# Minibinder design against a putative metal-binding protein

The target is a putative metal-binding protein from Desulfomonile tiedjei.

Target sequence: MPVRNDDLIDLRGLCRKRGRQISSNLTVDALEEIELIAKDLGFIEVHLLETSHIVTARWVGLKCRYGCANYNTSWCCPPAAPDLETTRDLLAEYDSALLLVTENCNEHFYRNSGEKRRIQIRQWKSTVALERKLFLMGYYKAFGLPAECCALCKECAYPNQCKFPNEKRPSLEACSIDVFQTLKRLGKSISIVHNIEDSYRSYSLILLT

Starting binder: GEEEIIQRVIDALAEEFGLSEEEREYFKEEARKKFKRLERFVMPPKLMLILLFNAMFKVVEEYKASQ

Predicted structure:
Amino acid sequence: MPVRNDDLIDLRGLCRKRGRQISSNLTVDALEEIELIAKDLGFIEVHLLETSHIVTARWVGLKCRYGCANYNTSWCCPPAAPDLETTRDLLAEYDSALLLVTENCNEHFYRNSGEKRRIQIRQWKSTVALERKLFLMGYYKAFGLPAECCALCKECAYPNQCKFPNEKRPSLEACSIDVFQTLKRLGKSISIVHNIEDSYRSYSLILLT
Amino acid sequence: GEEEIIQRVIDALAEEFGLSEEEREYFKEEARKKFKRLERFVMPPKLMLILLFNAMFKVVEEYKASQ
């Protein structure tokens, strides 16, 4: 397999900086601890991304504007959520992110259950809770982008003050992030197709360092 | 793959710390153990290389300090 220039790093440069700064707080032990915390919060998988490989696209935001009943109804959706340019500036301030996975039963023909709302609330709160735990572990810039839409209120107070400001986050898709293409860049081990057996997967990100 | 990543890490550390051939083989095995722990997390090869290198740098540094 050929090694591409963008896959090369200067390990000798890392050695020369050892006495001053090997600045990654993200160690094998830390990843294992993060996985344990995440599983306690209900995530089934935790994976690592380079933020430069997170795919953003204007069509994602347009799909929300022209195909989603939640457009302009929530602090966590467009147009209140960051626009594409703001999202790209935000992502550029990080080198790595965590990809977080939940899995729930996919109930055929039943899309309007209180169960779905409870699952979404749990997923949202778990993403924010993990962000806080990461902050306490020393990842001071940790910033969560939960999956789908905020469901904490039956009707969002937008444009009035959010009733749960500590839980308020822009959602992944609202930031114009193309989750499907981002997962494809991570390779075959994160194929959405692997979980067709009447299960539903939800993907959150936490921008980490 | 895995063997290439491990070899790159060990070559860099061998140069930095002046590792003998016996030390290189010992640390290759330690690197394989750490690689197995990391590979449960899907990640780009660049991040795997950085994480493995940082972990092994600490291992080699502590070993040399104990000599």

Nothing here rests on binding measurements; every structure and effect is predicted.

## Helix 3 and the loop before it

Step 1 makes N54Q in the starting binder, the first template, and the variant is predicted to bind worse. On helix 3, N54 only grazes target I22 and S24, and the longer glutamine is just as loose against I22, S23 and L26. Binder K46 also stops packing on target E50.

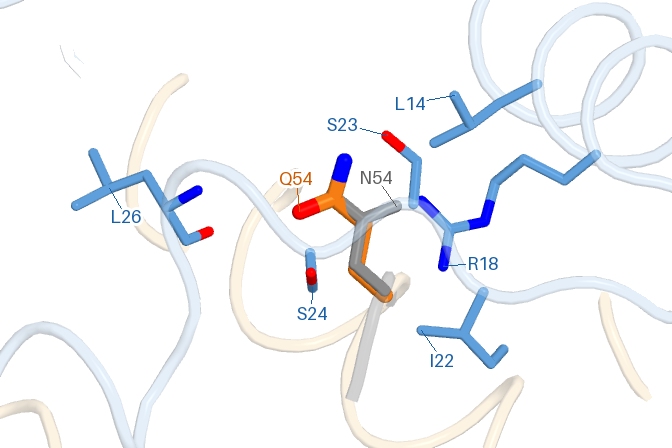
N54Q near target I22, S23, S24 and L26, with the old side chain gray, the new one orange and target residues blue. Dashes in these pictures mark polar contacts in a single prediction; the text follows the consensus of the predictions, so the two can differ.

For step 2, V42I with L47I, predicted affinity falls relative to the template. Loop residue 42 keeps its backbone hydrogen bonds to the target strand and trades target I190 for K188. On helix 3, I47 retains target E50 but loses L48 and L49. Branching near the backbone may fit poorly there, though neither mutation is tested alone.

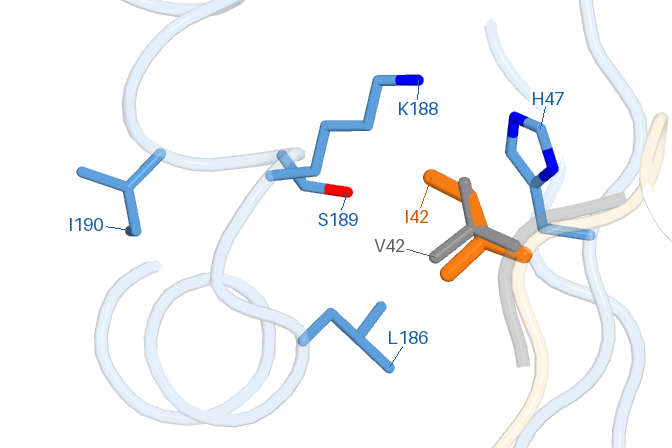
V42I beside target H47, K188 and I190.

Calculations indicate that M43W, step 3, disfavors complex formation. In the loop, M43 rests on target L48, while tryptophan spreads across H47, L49, L99, L183, L186 and K188. Backbone bonding to L48 shifts from binder V42 to F41 and W43. The added contact brings no benefit, perhaps because the loop must rearrange around the ring.

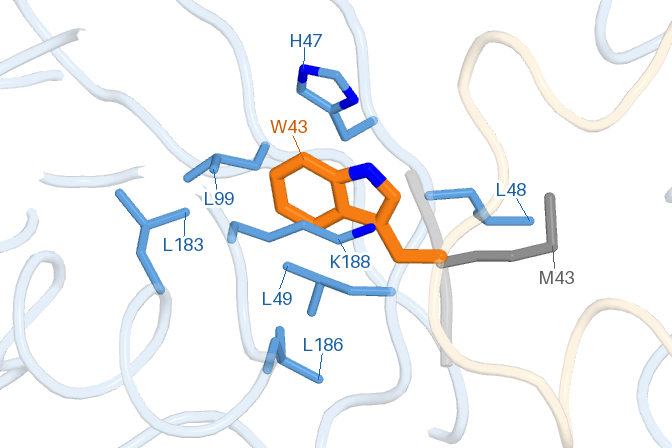
M43W among target H47, L48, L49, L99, L183, L186 and K188.

## The charged side of helix 2 and the middle of helix 3

Owing to R37V in step 4, the modelled complex weakens. R37, on helix 2, packs on target V28 and forms salt bridges with D29 and E32. Valine touches V28 and E32 but cannot pair with their acidic surroundings, and a new bridge from binder R40 to target E32 apparently does not compensate.

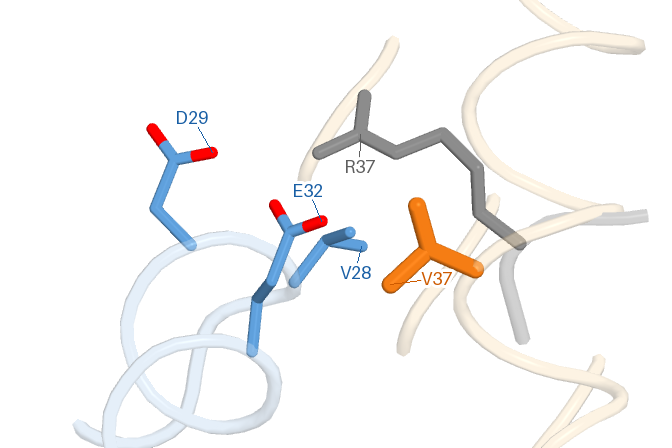
R37V facing target V28, D29 and E32.

In step 5, E15Q with F53Y makes the binder far inferior to the template in predicted binding. Q15, on helix 1, gives up the salt bridge to target R12. On helix 3, F53 covers target L11, L14 and C15, whereas tyrosine keeps only C15. Its hydroxyl may suit this nonpolar patch poorly, but the pair leaves the cause open.

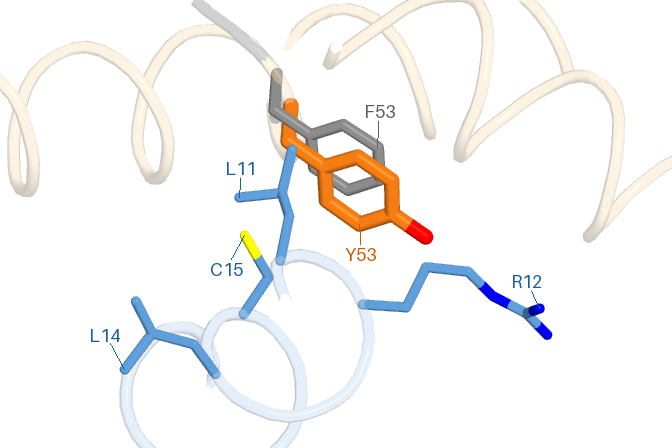
F53Y against target L11, L14 and C15.

What R40Q does to predicted binding in step 6 is weaken it greatly. R40, on helix 2, forms a salt bridge with target E35, despite lying near the positive K39. With neutral glutamine, the binder cannot be placed reliably on the target, which suggests that the charge matters.

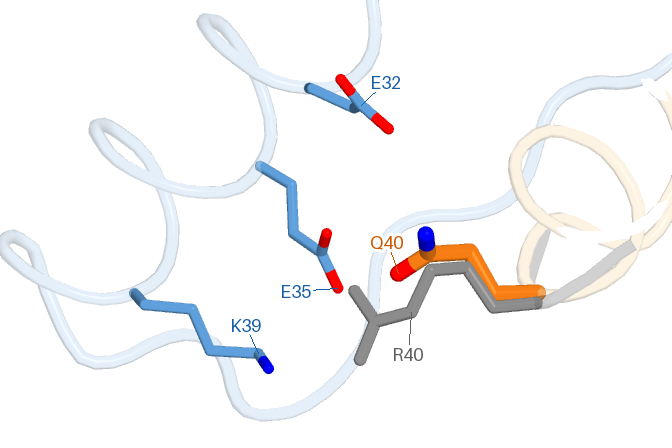
R40Q near target E32, E35 and K39.

Step 7 combines R40I and F53I, and this variant is expected to bind far worse. The mutations remove the charge facing target E35 and the ring covering L11, L14 and C15, and again no dependable binding mode emerges. Given step 6, losing R40 could be enough, so little is learned about I53.

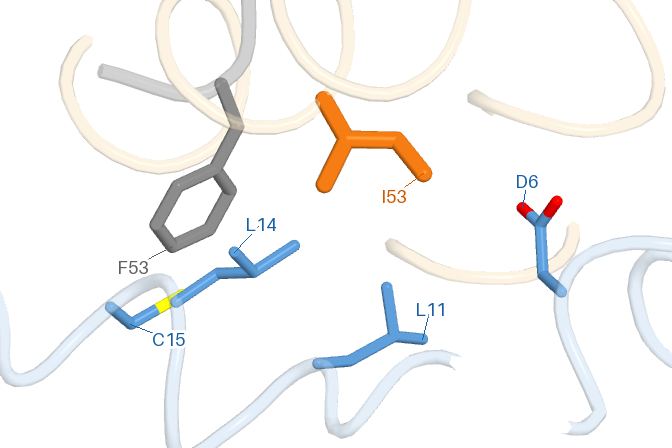
F53I near target L11, L14 and C15.

## The nonpolar faces of helices 2 and 3

For step 8, K34Y with I50L, computed affinity rises. K34, on helix 2, has no lasting contact, but tyrosine packs on target V28. On helix 3, L50 keeps target I9 and adds I22, while its neighbor L51 gains target T27. Fuller packing plausibly explains the gain, though the credit cannot be divided. Both mutations enter the template.

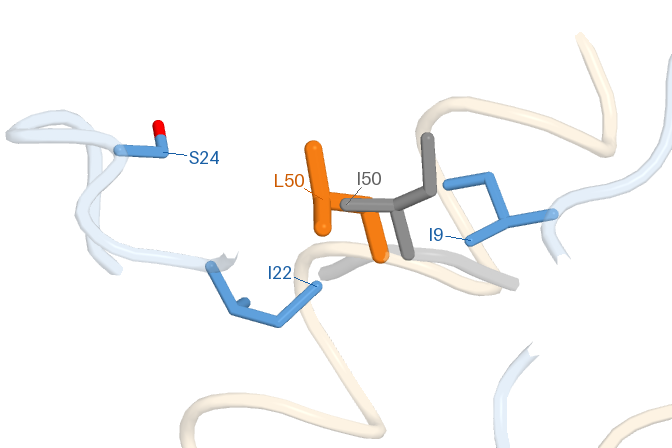
I50L beside target I9, I22 and S24.

Calculations indicate that L38F with F53N, step 9, strongly disfavors the complex. On helix 2, F38 extends from target V28 to T27 and L31, but N53 keeps only L11, losing C15 and I22. Binder L51 also loses target T27. A small polar residue on a hydrophobic patch is a likely liability, although crowding by F38 may contribute.

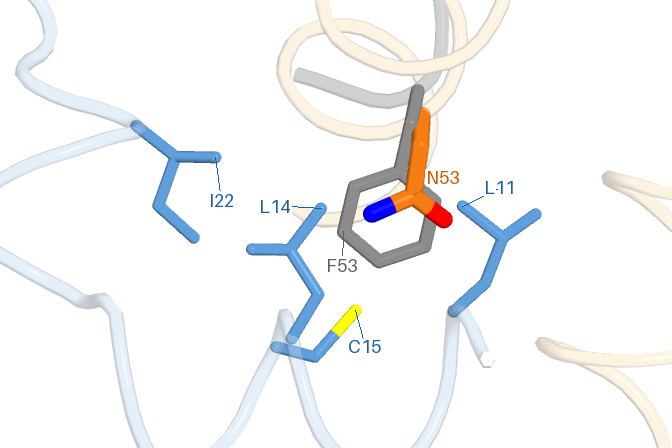
F53N facing target L11, L14, C15 and I22.

## Helix 1, the loop and the start of helix 3

With E15K in step 10, the complex is predicted to hold about as well as before. The salt bridge to target R12 disappears and lysine only brushes that residue. This helix 1 pairing therefore seems dispensable, which points to F53Y as the likelier problem in step 5. The template keeps E15.

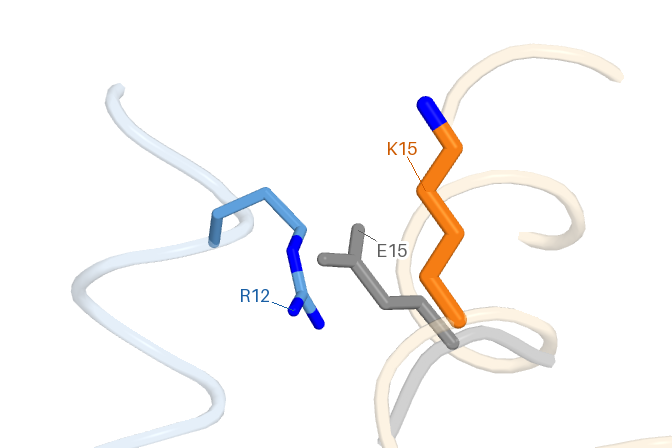
E15K next to target R12.

In step 11, M43P makes the binder superior to the template in predicted binding. Proline packs on target L48, as methionine does. The backbone hydrogen bond to L48 moves from binder V42 to F41, F41 gains target V46, and P44 gains target L49, while binder K46 loses its salt bridge to E50. Tryptophan causes a similar backbone shift without benefit, so proline's compactness and rigidity may be what helps. P43 joins the template.

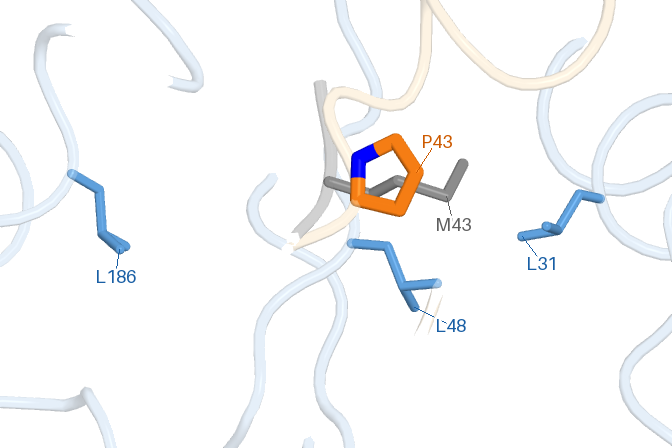
M43P near target L31, L48 and L186.

What L19F with K46D does to modelled binding in step 12 is weaken it sharply. Loop residue 19 has no persistent target contact in either form. K46, on helix 3, packs on target I9 and E50, whereas aspartate loses that packing and puts a negative charge near E50. Binder P43 and P44 also lose contacts with the target strand. Repulsion is a plausible cause, though F19 could disturb the binder's fold.

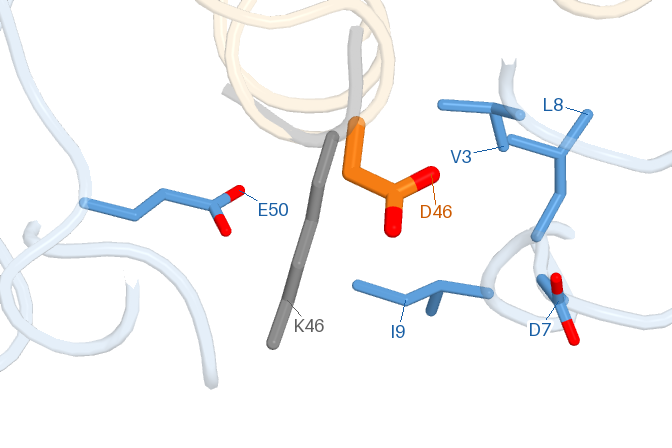
K46D near target D7, I9 and E50.

## Contacts along the target's acidic helix, strand and nonpolar patch

Step 13 pairs L13F with R37F, and the variant is predicted to bind far worse. On helix 1, F13 turns a faint contact with target C15 into real packing. F37 lies on target V28, L31 and E32 but forfeits the bridges to D29 and E32, and binder R40 loses its E32 bridge too. As in step 4, nonpolar contact seems a poor substitute for charge here, although F13 may share the responsibility.

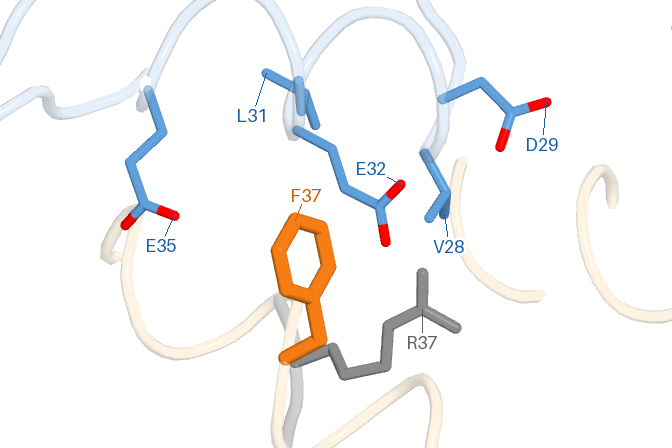
R37F against target V28, D29, L31 and E32.

For step 14, E4F with F41M, expected affinity drops. Position 4, on helix 1, loses only a glancing contact with target P2. At the end of helix 2, M41 preserves packing on target L31, E35 and V46 and the backbone bond to L48, but loses E32. The ring may fill this space better, though F41M is not tested separately.

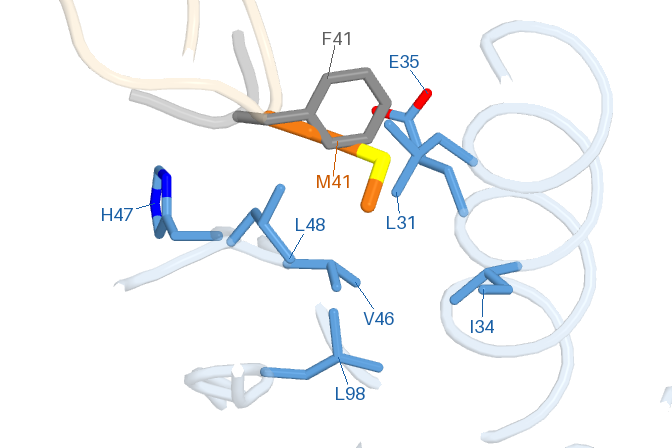
F41M among target L31, E35, V46 and L48.

Calculations indicate that L47M with F53L, step 15, is roughly neutral toward complex formation. M47 adds target L49 and S96 to its contacts with L48 and E50. L53 holds target L11 and C15 and exchanges L14 for I22. Both helix 3 positions seem to accept another sizeable nonpolar side chain, unless a gain is masking a loss. Neither mutation is kept.

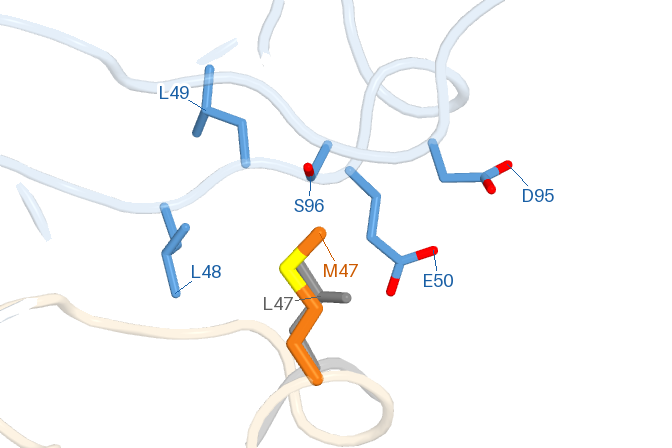
L47M beside target L48, L49, E50 and S96.

Owing to P43E with F53E in step 16, the computed complex weakens greatly, and the binder shifts on the target. E43 leaves target L48 to touch L186 and hydrogen-bond to S189, while E53 retains only L11. Both mutations put charge where nonpolar groups were packed, so either could be costly.

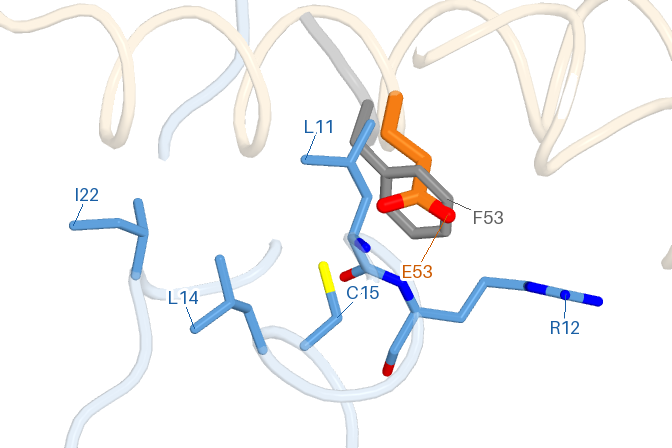
F53E facing target L11, L14 and C15.

In step 17, F41D with L50F leaves the binder far inferior to the template in predicted binding. No trustworthy arrangement of the complex is found, so the new contacts are unknown. Aspartate replaces a ring packed among target L31, E32, E35 and V46, where it would probably be repelled by the glutamates. F50 might also crowd target I9.

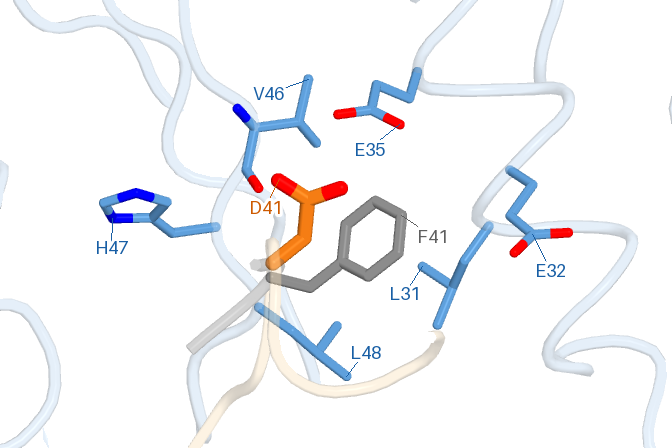
F41D laid onto the template's pose, near target L31, E32, E35 and V46.

What R40Y does to predicted binding in step 18 is weaken it severely. In this template, R40 bridges both target E32 and E35. Tyrosine packs on E35 and hydrogen-bonds to E35 and K39, but has no charge to offer. As with R40Q, a polar group alone appears insufficient.

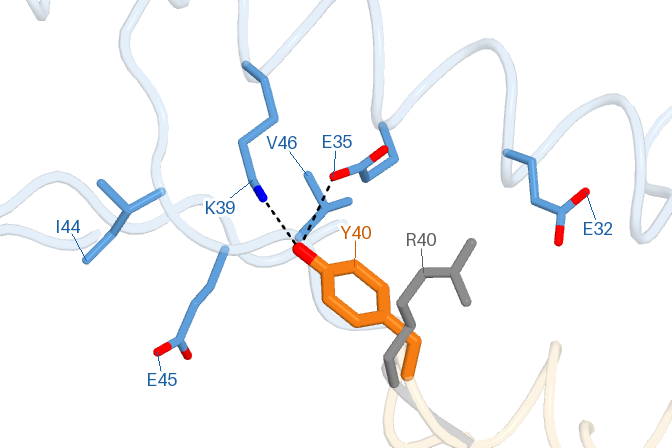
R40Y near target E32, E35 and K39.

## What the target asks of a binder

The best design is the template from step 11, carrying K34Y, M43P and I50L. Its interface is modelled with confidence, and it is predicted to bind far better than the start.

Final binder: GEEEIIQRVIDALAEEFGLSEEEREYFKEEARKYFKRLERFVPPPKLMLLLLFNAMFKVVEEYKASQ

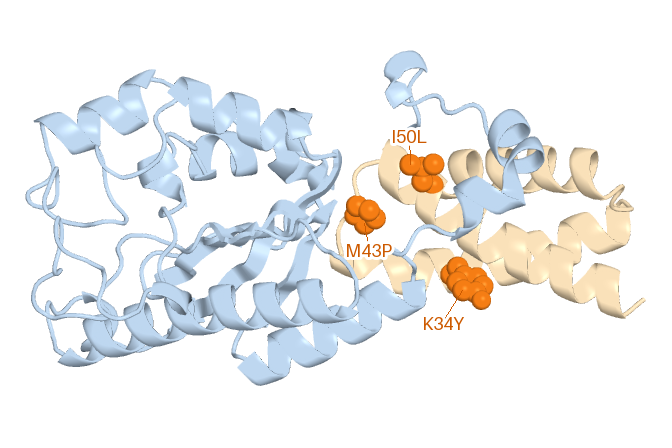
The final complex, with the target pale blue, the binder pale orange and side chains that differ from the start as orange spheres.

The predictions favor arginine at binder positions 37 and 40, facing target D29, E32 and E35. Every replacement tried fares worse, most markedly at 40. Beside them, they favor phenylalanine at 41, packed on target L31 and V46 and backbone-bonded to L48, and a compact proline at 43. Y34 on target V28 and L50 on target I9 are favored as a pair.

On helix 3, the predictions favor K46 near target E50, leucine or perhaps methionine at 47 against the strand, and phenylalanine or perhaps leucine at 53 over target L11 and C15. The salt bridge from binder E15 appears optional.

The changes to avoid are loss of either arginine and the bulk of tryptophan at 43. On the less direct evidence of paired mutations, the predictions also argue against acidic residues at 41, 43 or 46 and polar groups at 53.